# Binding a Putative Arsenate Reductase

How does a small protein cover greasy side chains that lie among carboxylates? Burying hydrocarbon is favorable, but stripping water from a charge is costly unless a polar partner takes its place. This site on a putative arsenate reductase (glutaredoxin) from Bacteroidota poses that problem, mixing phenylalanine, leucine and valine with glutamate and aspartate.

The target sequence: MIKIYHNKLCSKSCAALDLLMSKHVEFNIQEYINDVPSKDEMKNLLAILKMKPLQLIRHHETIFQENFKDLILTDNEWIDVMLQHPILIERPIVVKNGQAVIGRPIENIMKLLQEF

The starting minibinder, 70 residues long: SEFLRIIKEFKKDSKNYKKHVRELAKVAKSGSPAIQRIAKKAAKYAKQDNVGRVAIAFVELKEVLKRESQ

Structure prediction before any mutation:
């Protein structure tokens, strides 16, 4: 099963979606801005991405720069921040068979798909 | 506003977040119901030693202040 965490306003996320559609495979779309991951889902995603929460945060977002950038928070607290402000979550994220990639560059998705 | 000063002081001095939350609680007594709810939430999280949730509450406060000023 393949899943994409998608933001329809993001060109890189749209390119990833188009790639998946071209592959004739079944996949699920989660528009994570409106359908925010659970905390357990986010913890699992970070684990399979092999990323710390702060690495997954989009640091250039105004809300991060203005409100969070200088704070010293635990990993668990950074997850809370991302789930409360999902625009902060880097996108797209594609998950296949317990592996995940950030679709930046899109070649990351191509590599993920060839392992099937 | 005095709320904006408290938000600014929290961001500069988040290690002392409990002090800033107590200041917020005092000033919030004269605030709107939305501001009072946020101040109570921040106090709850401060008691739980959850500075991340305190920070989230301060962002909510900033958003409410913008909305009420329009």
């Amino acid at each position: 099963m393949i899943k994409i965490y998608h933001n329809k306003l993001c060109s890189k996320s749209c390119a990833a979606l188009d790639l998946l559609m071209s592959k004739h495979v079944e996949f699920n779309i989660q528009e994570y801005i409106n359908d925010v991951p659970s905390k357990d889902e986010m913890k699992n995603l970070l684990a399979i991405l092999k990323m710390k929460p702060l690495q997954l945060i989009r640091h250039h977002e105004t809300i991060f720069q203005e409100n969070f950038k200088d704070l010293i928070l635990t990993d668990n607290e950074w997850i809370d921040v991302m789930l409360q402000h999902p625009i902060l979550i880097e996108r797209p994220i594609v998950v296949k068979n317990g592996q995940a990639v950030i679709g930046r560059p899109i070649e990351n998705i191509m590599k993920l798909l060839q392992e099937f | 506003s005095e709320f904006l000063r408290i938000i600014k002081e929290f961001k500069k001095d988040s290690k002392n977040y409990k002090k800033h939350v107590r200041e917020l609680a005092k000033v919030a007594k004269s605030g709107s119901p939305a501001i009072q709810r946020i101040a109570k939430k921040a106090a709850k999280y401060a008691k739980q030693d959850n500075v991340g949730r305190v920070a989230i509450a301060f962002v909510e406060l900033k958003e409410v202040l913008k909305r009420e000023s329009q």

Every structure and binding effect described here is a computer prediction, not a measurement.

Initially, binder helix 4 lays A55, I56 and V59 against target F68, while its R53 and K62 form salt bridges with target D80 and E66, respectively. Binder helix 1 contributes F10 and K11. Each step makes substitutions in the incumbent, the best binder design so far.

## Helix 4 and its surroundings

Q: What do N50→D, R53→K and A55→N do together?

A: The calculation strongly disfavors them. In the incumbent, binder N50 grazes target E77 and D80, R53 pairs with that aspartate, and A55 rests on target F68. The variant has no reliable placement, so we can only infer a cost from putting an acid near acids or an amide against an aromatic ring.

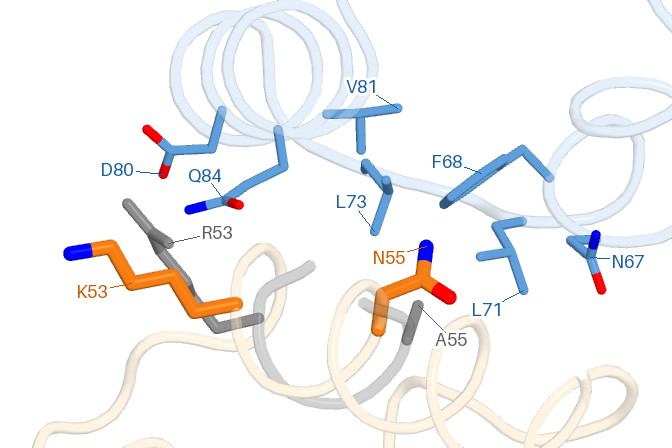
A55→N and R53→K, with old side chains gray, new ones orange and target residues, including F68 and D80, blue. Each close-up shows one of several predicted models, with close polar atoms joined by dashes; the discussion ignores those that don't recur across predictions.

Q: How about V51→E, R53→V and E63→D?

A: This design is far inferior by the score and cannot be positioned confidently. The backbone of binder V51 normally hydrogen-bonds to target E77, so a glutamate here may be repelled. However, valine also removes the salt bridge to target D80, and binder E63, which skims target I63 and H85, is shortened, so blame cannot be assigned.

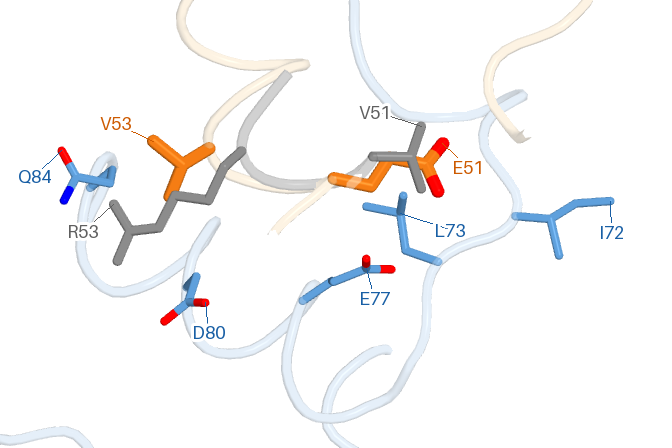
V51→E and R53→V, with target L73, E77 and D80.

Q: Where do E9→K, K11→Q and R53→L lead?

A: To a design expected to be a weaker binder. Binder position 9 stays out of steady contact, and Q11 preserves lysine's hydrogen bond to the target E66 backbone. Both L53 and I56 lose touch with target D80, plausibly outweighing a new contact between binder V51 and target L73.

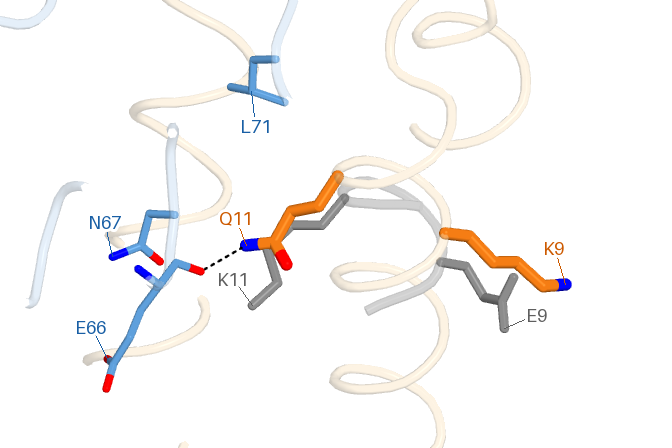
K11→Q and E9→K, with target E66, N67 and L71.

Q: What follows from G52→Y, I56→W and K62→Q?

A: Predicted binding is much weaker, with no dependable model of the complex. Binder G52 lies close to target L73 and E77, and I56 nestles among target F68, D80, V81 and Q84, so large rings may not fit. Glutamine also cannot reproduce binder K62's salt bridge to target E66.

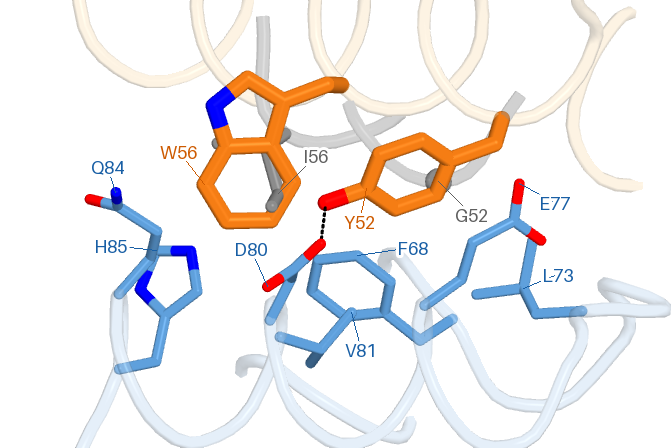
I56→W and G52→Y, with target F68, L73, E77 and V81.

Q: And F10→L, R53→M and E60→Q?

A: These are heavily disfavored, and the binder's position becomes uncertain. They alter the ring touching target L71, the charge paired with target D80 and a glutamate brushing target Q84. Any of these could contribute, and the starting design remains the incumbent.

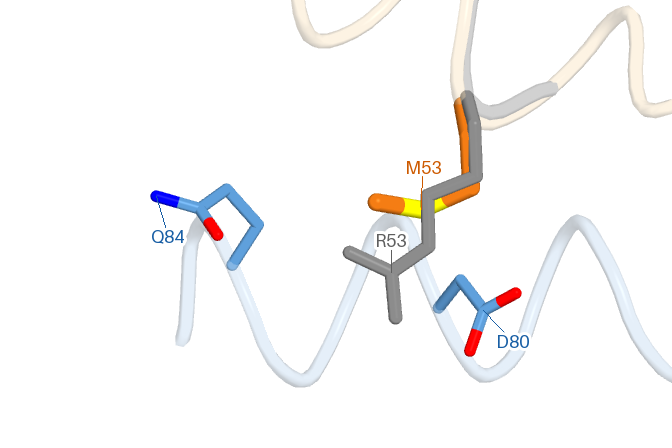
R53→M, with target D80 and Q84.

## Helices 1 to 3

Q: What does A43→E do in helix 3?

A: It leaves the score about level and is not kept. Neither alanine nor glutamate engages the target steadily here, which fits the indifference to added charge.

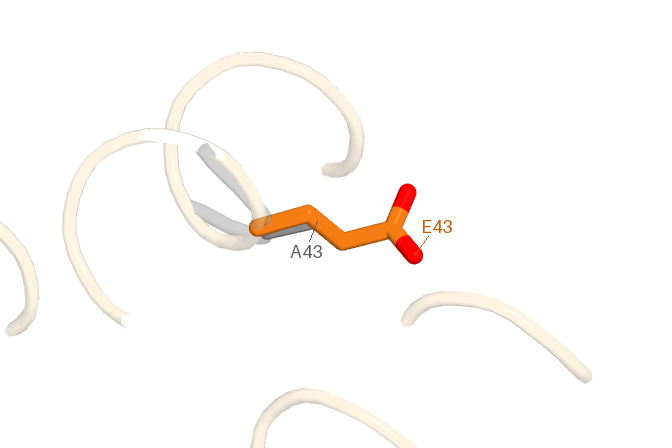
A43→E, with no target residue near enough to draw.

Q: How does F10→L fare alone in helix 1?

A: It is inferior by the score. Phenylalanine leans on target L71, whereas leucine makes no lasting contact. Both are hydrophobic, so the ring's reach or shape probably matters.

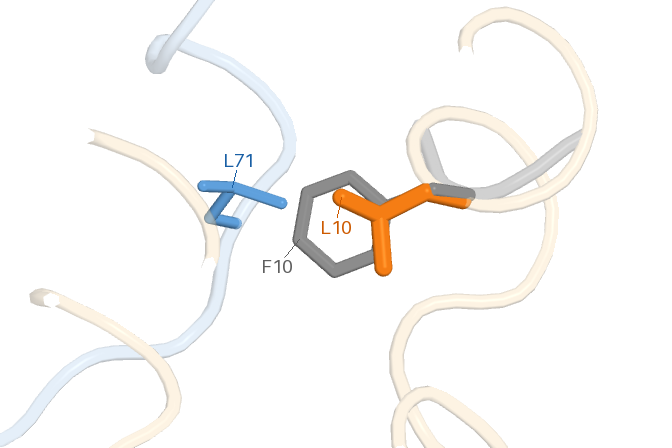
F10→L, with target L71.

Q: What about H20→Y in helix 2?

A: The calculation favors it, giving a new incumbent. Neither residue holds a target contact, but the backbone of binder G52 gains a hydrogen bond to target E77. Tyrosine may adjust how the binder's helices sit together, though the contacts do not establish this.

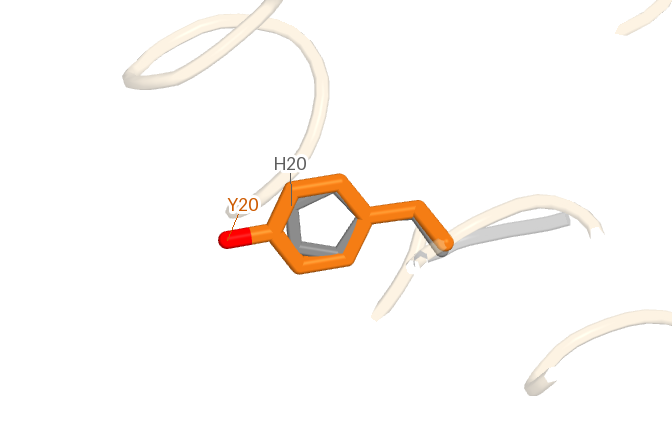
H20→Y, with no target residue within drawing range.

Q: Back in helix 1, what comes of K11→L?

A: The result is expected to be a stronger binder, and L11 is carried forward. In the incumbent, lysine touches target N67 and hydrogen-bonds to the target E66 backbone. Leucine keeps only the first contact. Perhaps, in this setting, the hydrogen bond does not repay the cost of partly dehydrating a charge.

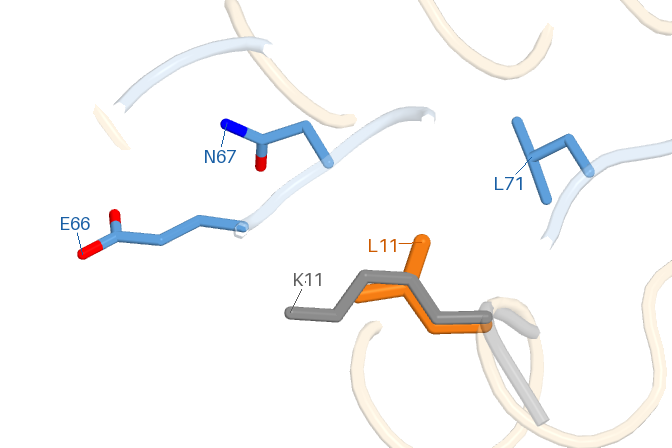
K11→L, with target E66, N67 and L71.

## The center and rim of the interface

Q: What is the effect of I56→V in helix 4?

A: It is far inferior by the score. Valine, one carbon smaller, still meets target F68, V81 and Q84 but no longer D80, and binder G52 loses its hydrogen bond to target E77. With these neighbors, trimming the side chain seems to disturb the seating of the helix.

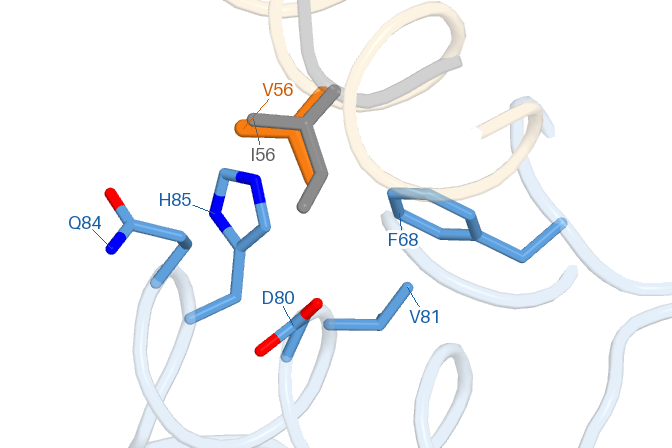
I56→V, with target F68, D80, V81 and Q84.

Q: One turn away, what does G52→Y do by itself?

A: It yields a much weaker predicted binder with no trustworthy placement. Glycine's backbone bonds to target E77, and having no side chain probably permits a close approach that tyrosine obstructs.

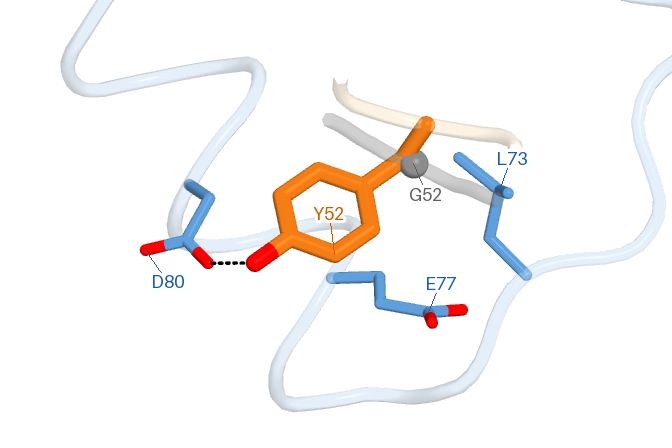
G52→Y, with target L73, E77 and D80.

Q: Suppose L11→K comes with Q36→R and Q48→E?

A: The calculation disfavors the set. Lysine regains the bond to the target E66 backbone and still touches target N67, while the two helix 3 positions remain without steady contacts. This agrees with the earlier preference for leucine, although indirect effects from helix 3 cannot be excluded.

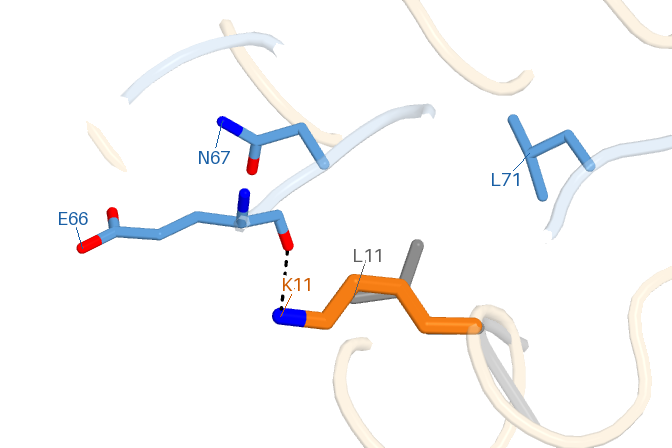
L11→K, with target E66, N67 and L71.

Q: In the loop after helix 1, how does K15→R fare?

A: Predicted binding is essentially unchanged, so the incumbent stands. Both side chains are positive, and neither finds a stable target partner in this design.

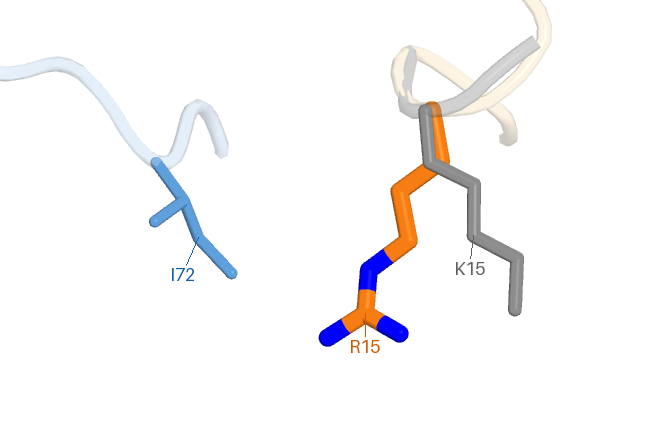
K15→R, with target I72.

Q: What happens when helix 4 takes V51→A, R53→L and I56→V?

A: The combination is superior by the score and becomes the incumbent. Binder A51 retains the backbone bond to target E77, L53 lies against target D80 without a salt bridge, and V56 exchanges target D80 for H85. Binder G52 loses its hydrogen bond, but N50 gains one to target D80.

I56→V is costly alone, and R53→L appears in an earlier losing set, so context matters. The smaller side chains may settle together in a way that gives the aspartate a new polar partner, but no single substitution can claim the gain.

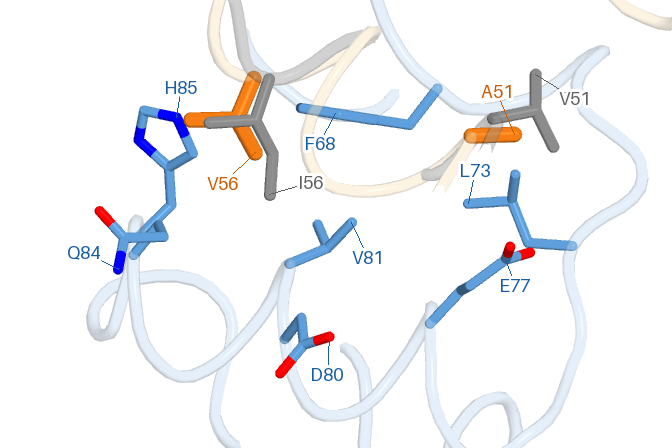
I56→V and V51→A, with target F68, E77, V81 and H85.

## Helix 1 and the loops

Q: What do L11→N and L53→F bring?

A: A design strongly disfavored by the calculation. Binder N11 only skims target N67 and its neighbors, and V56 loses target F68 and H85. There are gains too: F53 touches target Q84 as well as D80, S14 engages target L71 and I72, and K15 meets target I72. These apparently cannot offset the lost packing.

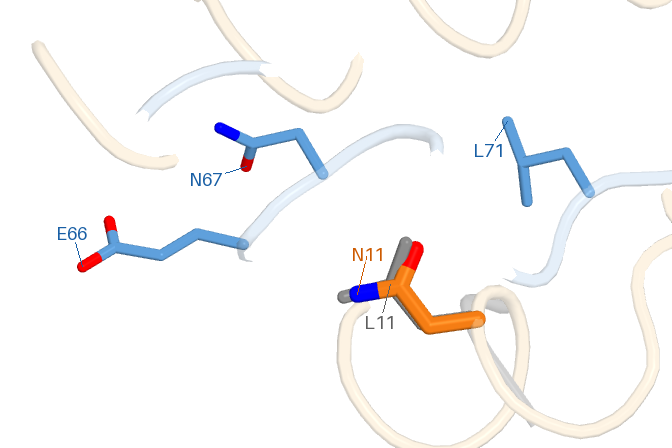
L11→N, with target E66, N67 and L71.

Q: What does the loop substitution S14→M do?

A: The variant is expected to be a much weaker binder. Serine only brushes target L71 and I72, whereas methionine settles against that leucine. Meanwhile binder L11 loses target N67, suggesting that the longer side chain displaces the end of helix 1.

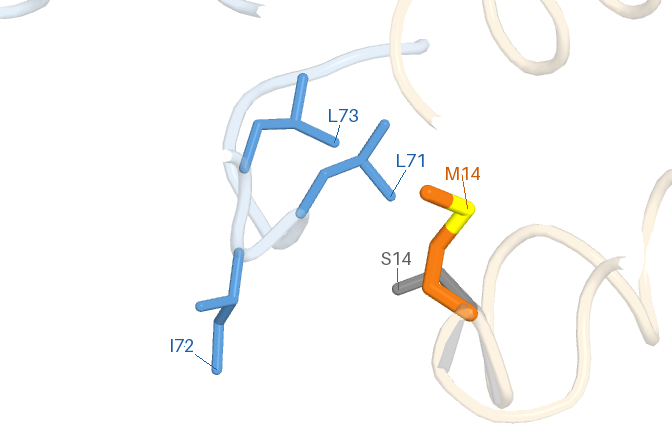
S14→M, with target L71, I72 and L73.

Q: How do L11→K and K15→R behave as a pair?

A: They are favored by the calculation, and both enter the incumbent. Binder K11 keeps target N67 and adds contact with target L71 and a bond to the target E66 backbone. R15, unlike the lysine before it, lies against target I72, hydrogen-bonds to its backbone and forms a salt bridge with target E77.

Binder S14 also engages target L71 and I72, and L53 reaches target Q84, although V56 loses target H85. Neither substitution brings a gain in earlier steps, so they may depend on each other or on the remodelled helix 4.

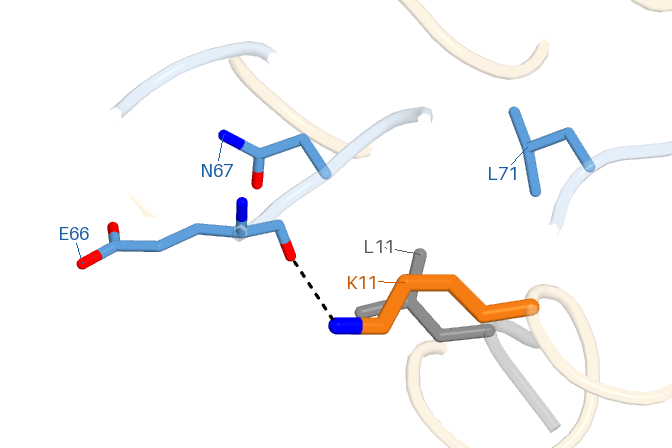
L11→K, shown with target E66, N67 and L71.

Q: In the loop before helix 4, what about D49→E?

A: The calculation shows no real preference, and aspartate stays. Either acid only grazes target E77, so the extra length appears to offer little.

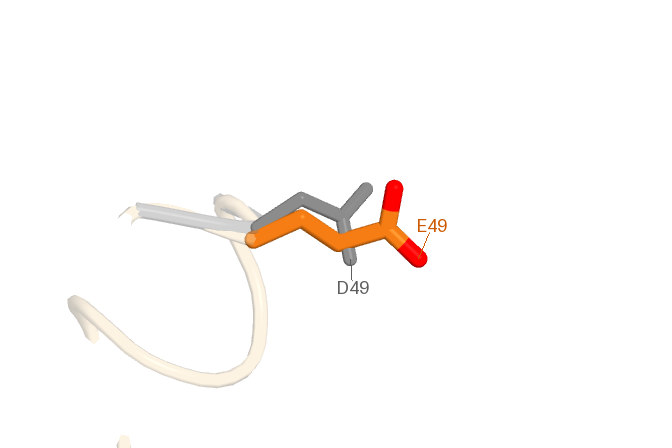
D49→E, with no target residue close enough to show.

## The whole interface

The best design carries K15→R, H20→Y, V51→A, R53→L and I56→V, with lysine restored at position 11. It is far superior to the start by the score, and its interface is predicted with confidence.

Its sequence: SEFLRIIKEFKKDSRNYKKYVRELAKVAKSGSPAIQRIAKKAAKYAKQDNAGLVAVAFVELKEVLKRESQ

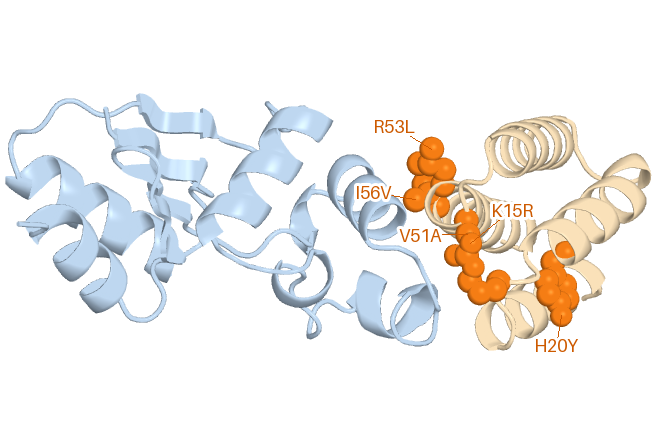
The final complex, with the target pale blue, the binder pale orange and side chains that differ from the start as orange spheres.

The predictions favor compact hydrophobic side chains along binder helix 4: A55, V56 and V59 over target F68, and L53 against target D80 and Q84. Valine at position 56 is favored only in the company of A51 and L53. Binder F10 supplies an aromatic ring for target L71, and Y20 appears to help indirectly.

Around that center, they favor polar partners: binder N50 for target D80, R15 and the A51 backbone for target E77, K62 for target N67, and S14 and R15 for the target I72 backbone. Binder position 11 suits a side chain that can rest on target N67, either leucine or lysine depending on its surroundings.

The predictions argue against bulk at binder positions 14 and 52 and against losing the ring at 10. Less certainly, because the evidence comes from combinations, they also discourage acids at 50 and 51, asparagine at 11 or 55, and large rings at 53 or 56.